User: The target is hydroxyethylthiazole kinase from Bacillota: AVTEENLEEGIEFAKAFAKKAGCIVAITGAIDLVSDADRCYVIRNGRPEMGKITGTGCQLSGMMTAFLTANPEQKLEAAAAAVCTMGLAGEIGWSYMQKGDGNATYRNRIIDAIYNMDKETLDKGAKYEIR

The starting design is a 90-residue minibinder: MHIEFELGGEELEIDIDIDEDGPVSIVSFLRVDDITVFVAVVNGDLVIIIFDDDDRIVIRDVEEIDDNRVLITLERPDGSELIFDLRLDN

Backbone model:
């Protein structure tokens, strides 16, 4: 996982991996990285509670398809937006959790937050830098 | 494309057809300890998602063996090593 303590090594790894494999690589953790060979988005959205929910990787892949389809000439930016959306959805979904709610409810809150996400919400809530 | 992953002694082999323009396909995944690696093809682009549930694994070293192979040494919180061996056969 990428944290503040290993951030620089994580960025170097992400770029080298993406270059070698010829891909966009996403590394999720406390800090998310989304990288191609040249640039790495460092994304700080999300909640620690998301780590207990299964299926988020599959959802992220689906969101990347939608974002990449909408932005075929800005593939890295589209992939980063998908990761930001996932993390921000985790934040929004958490804000609706109530006493007694569990992971099944949290998963559904995240799904609803993704469904309702719009450009303005993402622009205001995304926490990223480009390295 | 042929991709082989080895992580902590577990191995996954994948043949990927990235020429197809189409929806997302999650081709495969590998889980060792708290690390999950998803391999996906998204509208003809290879996307690799590395999901680390522990949040504490540290990247120690990246070594390019040759044009088709890279080794990544990861360090667990207890100081032990986990080797991620990525091999690509185009």
């Amino acid at each position: 996982a990428v944290t503040e303590e290993n951030l620089e090594e994580g960025i170097e790894f992400a770029k080298a991996f993406a270059k070698k494999a010829g891909c966009i690589v996403a590394i999720t953790g406390a800090i998310d990285l989304v990288s191609d060979a040249d640039r790495c988005y460092v994304i700080r959205n999300g909640r620690p509670e998301m780590g207990k929910i299964t299926g988020t990787g599959c959802q992220l892949s689906g969101m990347m398809t939608a974002f990449l389809t909408a932005n075929p000439e800005q593939k890295l930016e589209a992939a980063a937006a998908a990761v930001c959306t996932m993390g921000l959805a985790g934040e929004i979904g958490w804000s609706y959790m109530q006493k007694g709610d569990g992971n099944a409810t949290y998963r559904n809150r995240i799904i609803d937050a993704i469904y309702n996400m719009d450009k303005e919400t993402l622009d205001k809530g995304a926490k990223y830098e480009i390295r | 494309m042929h991709i082989e992953f080895e992580l902590g002694g577990e191995e996954l082999e994948i043949d990927i057809d990235i020429d197809e323009d189409g929806p997302v396909s999650i081709v495969s995944f590998l889980r060792v300890d708290d690390i999950t690696v998803f391999v996906a093809v998204v509208n003809g682009d290879l996307v690799i998602i590395i999901f680390d549930d522990d949040d504490r694994i540290v990247i120690r070293d990246v070594e390019e063996i040759d044009d088709n192979r890279v080794l990544i040494t990861l360090e667990r919180p207890d100081g032990s090593e986990l080797i991620f061996d990525l091999r690509l056969d185009n």

How does it sit?

Reply: All structures and binding effects here are computed predictions, not laboratory measurements. The binder's fifth strand pairs with a target strand, with Leu46, Ile48 and Ile50 making backbone hydrogen bonds to target Ile24, Ala26 and Thr28. On one side, binder Ile59, Val62, Ile72, Phe84 and Leu86 cover the helix bearing target Phe13 and Phe17. On the other, binder Val24, Ile26, Phe38 and Val42 meet the helix spanning target Gly57 to Leu68. Binder Asp45 forms a salt bridge with target Lys75.

User: What happens when the binder takes Ile26→Val/Ile48→Thr/Val70→Phe?

Reply: Predicted affinity falls, and the binder's placement becomes uncertain. In the starting design, Ile48 rests against target Phe17 and Cys23, a nonpolar spot that may suit threonine poorly. The other two mutations could also be responsible.

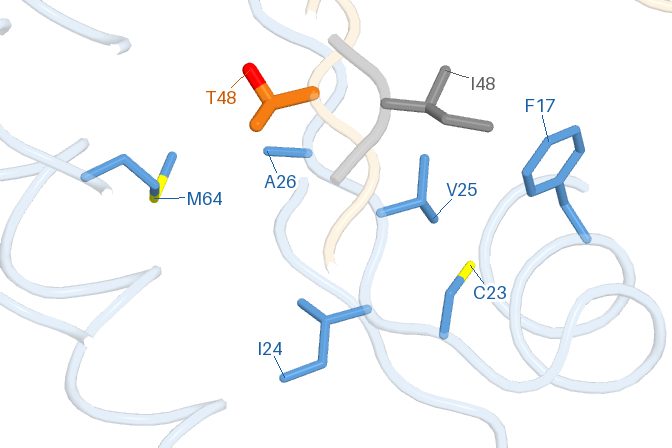
Ile48→Thr near target Phe17, Cys23, Ile24 and Ala26, with the old side chain gray, the new one orange and target residues blue. Dashes in these pictures mark polar contacts in a single prediction; some don't hold up in repeat predictions, and the text doesn't count them.

User: And Val58→Arg/Arg69→Phe/Leu86→Phe?

Reply: Predicted affinity holds about level. Arg58 gains a salt bridge with target Glu5, Phe86 adds target Ala21 to leucine's contact with Phe17, and position 69 stays off the interface. The extra contacts bring no clear benefit, and the starting design remains the best so far.

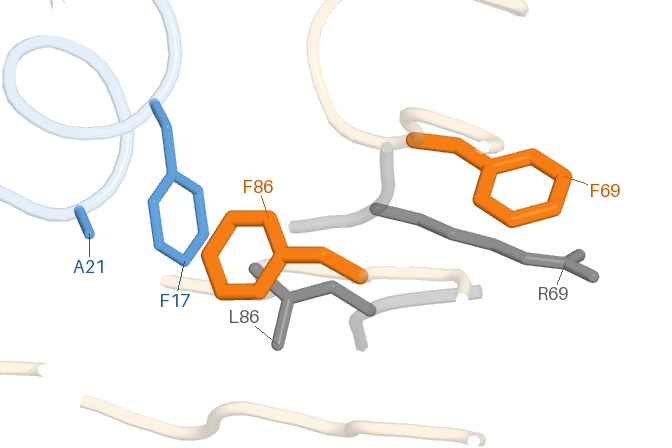
Leu86→Phe and Arg69→Phe, with target Phe17 and Ala21.

User: What about Leu7→Phe/Val24→Thr/Val42→Leu/Asn43→Asp?

Reply: Predicted affinity falls, with no reliable docking. Binder Val24 and Val42 originally touch target Thr65 and Leu68, so added polarity or length may fit that helix badly, though no single mutation can be blamed.

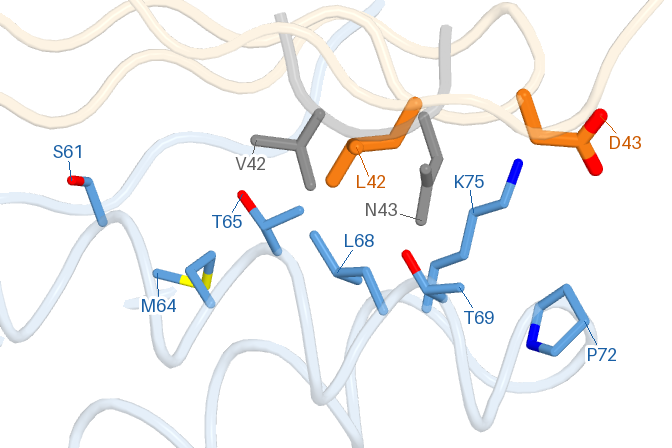
Val42→Leu and Asn43→Asp near target Thr65, Leu68 and Thr69.

User: What does Leu46→Phe do alone?

Reply: It makes predicted affinity fall and leaves the pose unresolved. Leu46 lies against target Cys23 while its backbone bonds to target Ile24. A rigid ring may be too bulky at this end of the strand pairing.

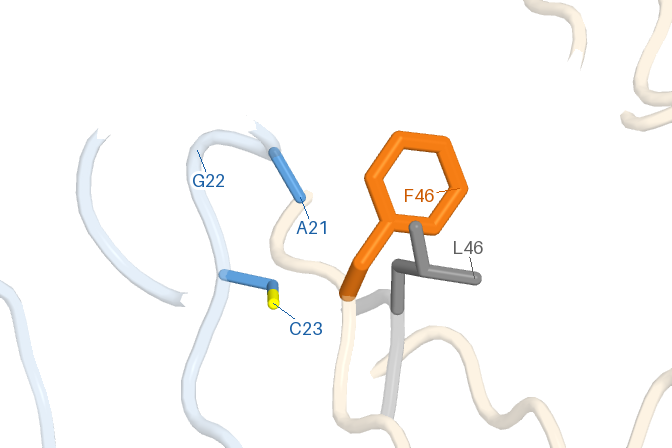
Leu46→Phe beside target Ala21, Gly22 and Cys23.

User: How does Phe38→Met/Leu46→Ile/Ile48→Glu/Val62→Ile fare?

Reply: Predicted affinity falls, and no dependable complex emerges. All four positions contact the target in the starting design. Glu48 is a plausible culprit, since it brings charge to the spot by target Phe17 and Cys23, but it is not tested alone.

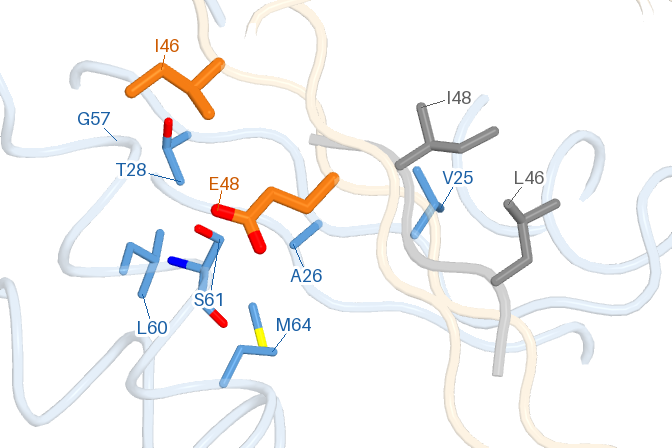
Ile48→Glu and Leu46→Ile, with target Val25, Ala26, Ser61 and Met64.

User: And Ile50→Met/Val58→Ala/Asp66→Gly/Leu88→Arg?

Reply: The result is a fall in predicted affinity and a doubtful pose. The original Ile50 sits against target Ile27 and Leu88 against target Ala21. Methionine favors strands less than isoleucine does, and arginine puts charge at a nonpolar contact; either might matter.

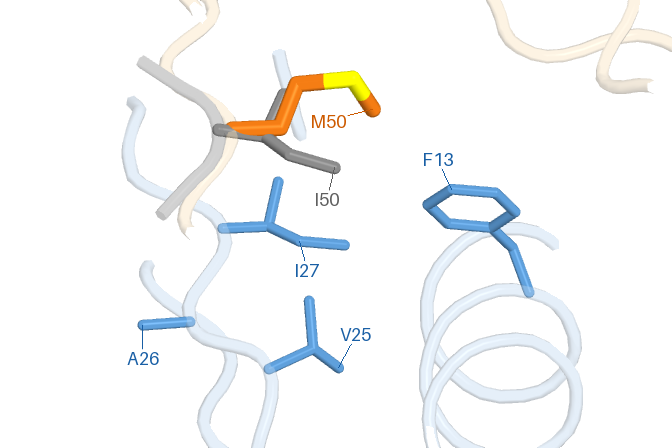
Ile50→Met laid onto the earlier pose, near target Phe13, Val25 and Ile27.

User: What about just Val58→Gln?

Reply: Predicted affinity is essentially unchanged, so the mutation is not kept. Valine has no lasting target contact here, and glutamine only grazes target Asn6, suggesting a peripheral position.

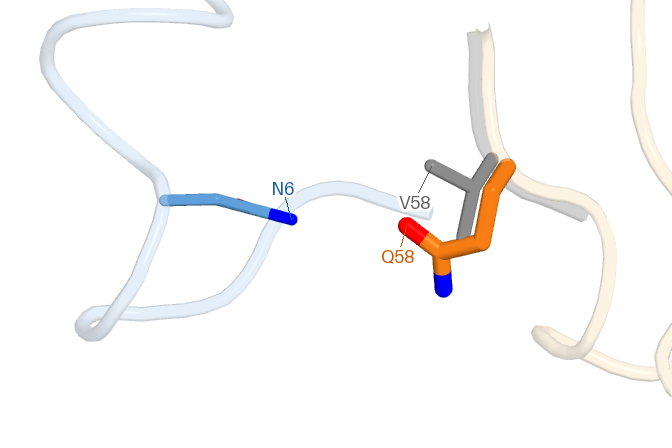
Val58→Gln near target Asn6, with the old binder laid onto the new pose.

User: What follows from Ile50→Lys/Asp52→Leu/Glu64→Tyr?

Reply: Predicted affinity falls, without a trustworthy placement. Lysine puts charge where isoleucine meets target Ile27, and leucine lacks the side-chain oxygens with which Asp52 bonds to the backbone of target Ala1. Position 64, against target Lys20, also loses its negative charge. Any of these could contribute.

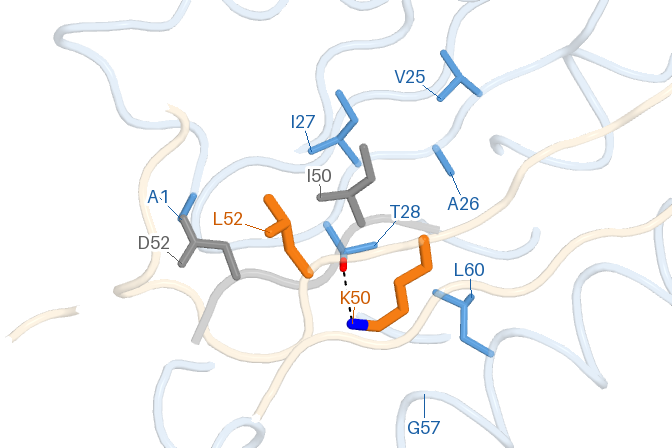
Ile50→Lys and Asp52→Leu near target Ala1, Ile27 and Thr28.

User: And Ile26→Val/Asn43→Gly/Ile50→Val/Val62→Ala?

Reply: Here predicted affinity falls and the docking is uncertain. Every side chain shrinks, which may thin the contacts of binder positions 26, 50 and 62 with target Ser61, Ile27 and Phe13, respectively.

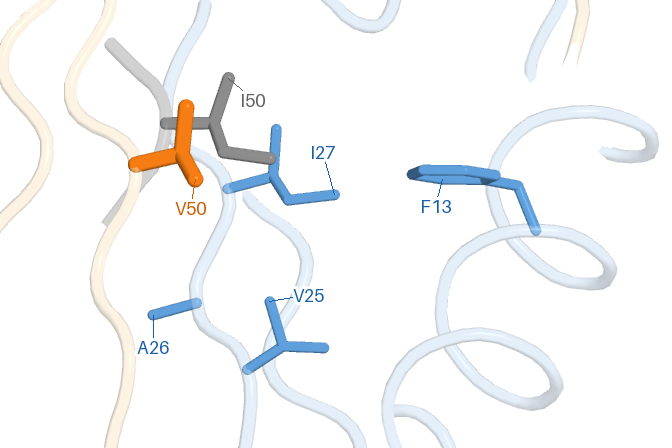
Ile50→Val near target Phe13, Val25 and Ile27.

User: How about Ile26→Tyr/Leu46→Tyr/Phe51→Leu/Asp55→Leu?

Reply: Predicted affinity falls, with no settled binding mode. Tyr46 repeats the aromatic bulk that is unfavorable as Phe46. The other mutations alter residues touching target Ser61, Thr28 and Ala1, so the cause may be shared.

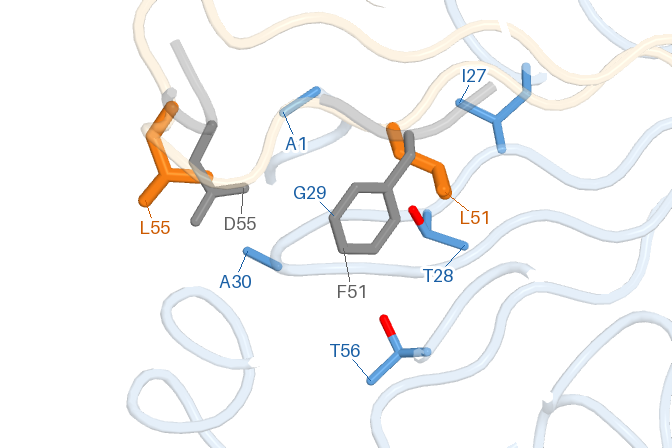
Asp55→Leu and Phe51→Leu laid onto the earlier pose, near target Ala1, Thr28 and Thr56.

User: What does Ala40→Gln do?

Reply: Predicted affinity rises sharply, making this the best design so far. Alanine, on the fourth strand, makes no regular target contact. Glutamine reaches the target helix and hydrogen bonds to the side chains of Ser61 and Thr65 and the backbone of Ser61. Its amide can both donate and accept hydrogen bonds, which likely suits these hydroxyls. Binder Phe51 also gains contact with target Thr56, and Val70 with target Phe17, while Val24 and Asp55 lose contacts.

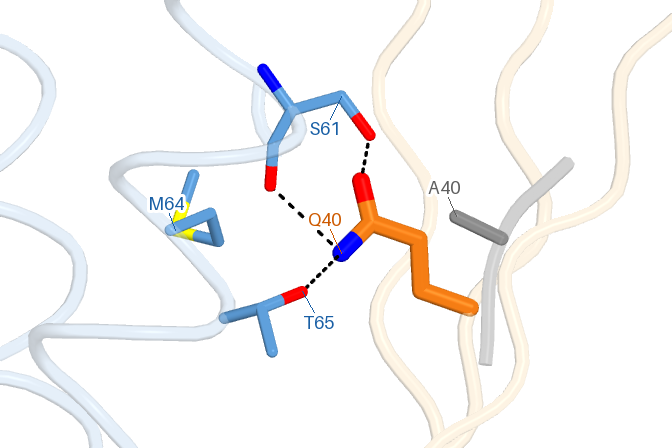
Ala40→Gln with target Ser61, Met64 and Thr65.

User: With Gln40 in place, what about Phe38→Val/Asp52→Glu/Glu64→Trp?

Reply: Predicted affinity falls steeply. Phe38 covers target Gly57, Cys58 and Ser61, whereas valine only brushes Ser61. Binder positions 50 and 52 each lose a hydrogen bond involving target Thr28. Trp64 spreads over target Ala16, Phe17 and Lys20, but apparently cannot compensate.

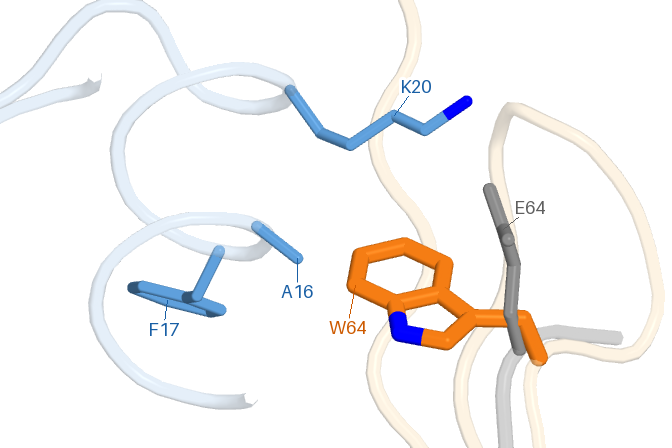
Glu64→Trp with target Ala16, Phe17 and Lys20, the old binder laid onto the new pose.

User: And Phe51→Met/Asp53→Glu/Phe84→Ile/Leu88→Phe?

Reply: This step brings a large fall in predicted affinity. Phe51 spans target Thr28, Thr56 and Gly57, while methionine keeps only Gly57. The same two bonds to Thr28 disappear, and Ile84 loses a light touch on target Phe17. Phe88 adds target Lys20, but the losses near Thr28 probably weigh more.

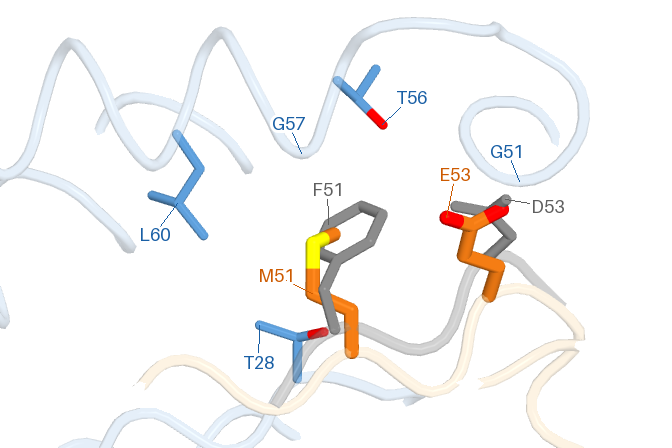
Phe51→Met and Asp53→Glu with target Thr28, Gly51, Thr56 and Gly57.

User: What happens with Val27→Ala/Asp34→Gly/Gln40→Ala/Val47→Phe?

Reply: Predicted affinity falls a long way. Returning to Ala40 erases the hydrogen bonds to target Ser61 and Thr65, probably a major cause given that position's effect alone. Phe47 also trades valine's contact with target Met64 for Ile24, and Ala27 loses faint contact with the helix.

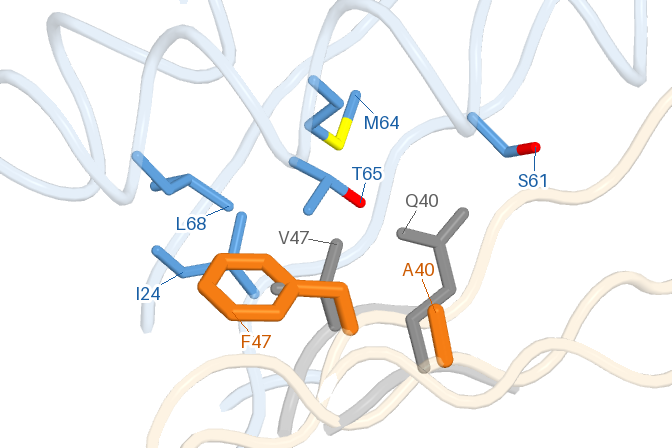
Val47→Phe and Gln40→Ala with target Ile24, Ser61, Met64, Thr65 and Leu68.

User: What about Phe51→Tyr/Val62→Met/Arg69→Thr?

Reply: Predicted affinity rises, and all three join Gln40 in the best design so far. Tyr51 keeps the ring's contacts, adds target Leu60 and hydrogen bonds to target Thr56. The longer Met62 reaches beyond target Phe13 to Ala16 and Phe17, while Thr69 just skims target Lys20. The first two look the likelier contributors, but neither is isolated.

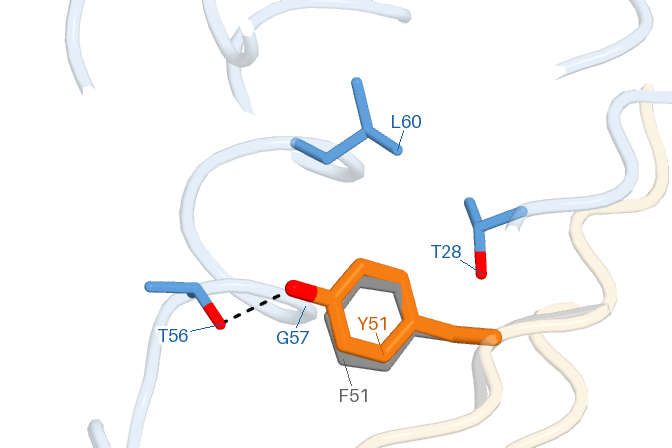
Phe51→Tyr with target Thr28, Thr56, Gly57 and Leu60.

User: And Ser25→Val?

Reply: Predicted affinity stays about the same. Serine lightly touches target Thr65 and Thr69, and valine sits more firmly on Thr65 without evident gain. Ser25 stays.

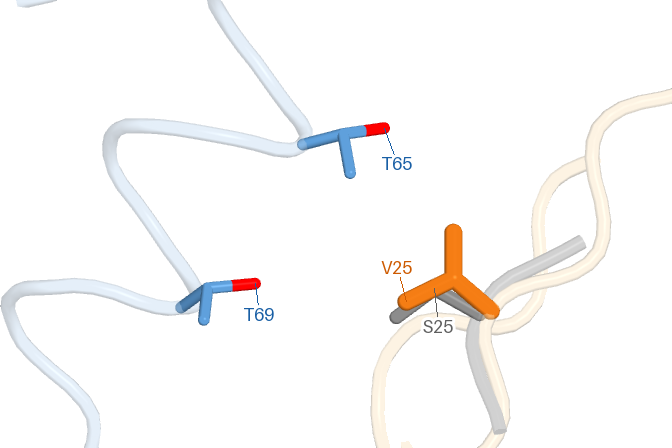
Ser25→Val with target Thr65 and Thr69.

User: How does Phe5→Ile fare?

Reply: Predicted affinity falls, though neither side chain holds a contact with the target. Elsewhere, binder Glu64 loses a salt bridge with target Lys20 and Ile48 and Val70 lose contacts, while Val42 and Phe84 gain some. The ring may support the binder's own fold, but the contacts do not settle the cause.

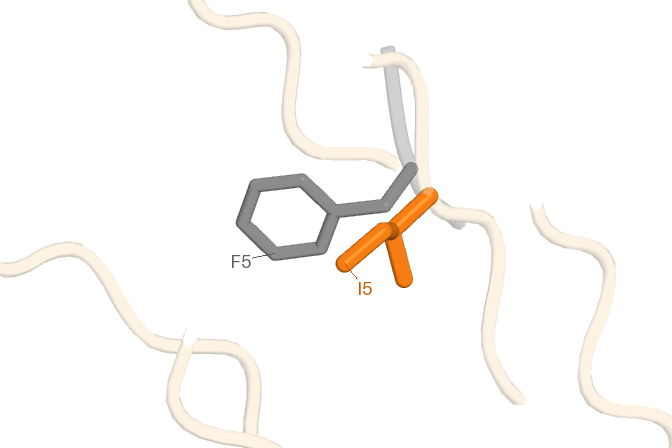
Phe5→Ile, with no target residue close enough to draw.

User: What about Arg56→Glu/Asp67→Glu/Ile72→Val/Leu88→Val?

Reply: Predicted affinity rises, and all four are kept. Position 67 goes from grazing target Lys20 to a backbone hydrogen bond with it. Val72 retains target Phe13 and Phe17, and binder Phe84 settles onto Phe17. Val88 eases away from target Ala21, and position 56 still only skims target Ala1. Smaller side chains may let the sheet seat better, though these modest shifts do not fully explain the gain.

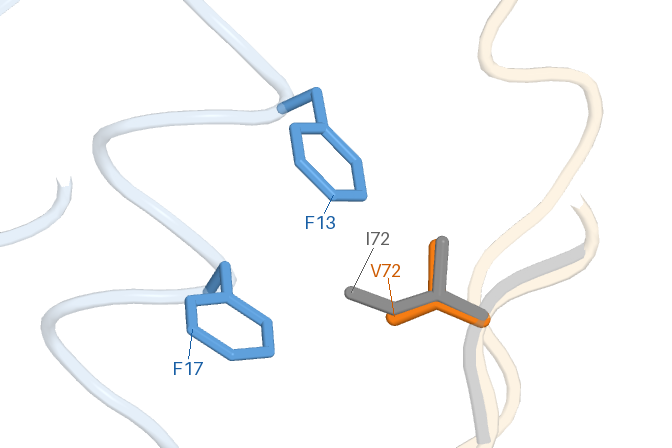
Ile72→Val with target Phe13 and Phe17.

User: Which design is best overall?

Reply: The one carrying Ala40→Gln/Phe51→Tyr/Arg56→Glu/Val62→Met/Asp67→Glu/Arg69→Thr/Ile72→Val/Leu88→Val has a confidently modelled interface and far higher predicted affinity than the start.

Its sequence is: MHIEFELGGEELEIDIDIDEDGPVSIVSFLRVDDITVFVQVVNGDLVIIIYDDDDEIVIRDMEEIDENTVLVTLERPDGSELIFDLRVDN

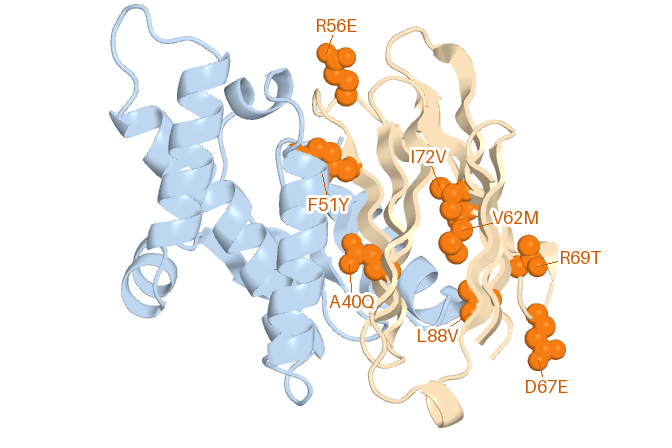
The whole final complex, target pale blue and binder pale orange, with side chains that differ from the start as orange spheres.

User: So what does this target want from a binder?

Reply: The predictions favor a strand paired with target Ile24, Ala26 and Thr28, with aliphatic side chains at binder positions 46, 48 and 50. The clearest single gain is Gln40, whose amide meets target Ser61 and Thr65. They also favor rings at binder positions 38 and 51 near target Gly57, with Tyr51 bonding to target Thr56. Nonpolar binder residues at 62, 70, 72, 84 and 86 cover the Phe13 and Phe17 patch of the target, and binder Asp45 and Glu64 pair with target Lys75 and Lys20.

They argue against a ring at binder position 46, shortening Gln40 to alanine, and replacing Phe5 with isoleucine. Less certainly, since these mutations come in groups, they disfavor charge at binder positions 48 and 50, losing the rings at 38 and 51, and disturbing the hydrogen bonds to target Thr28.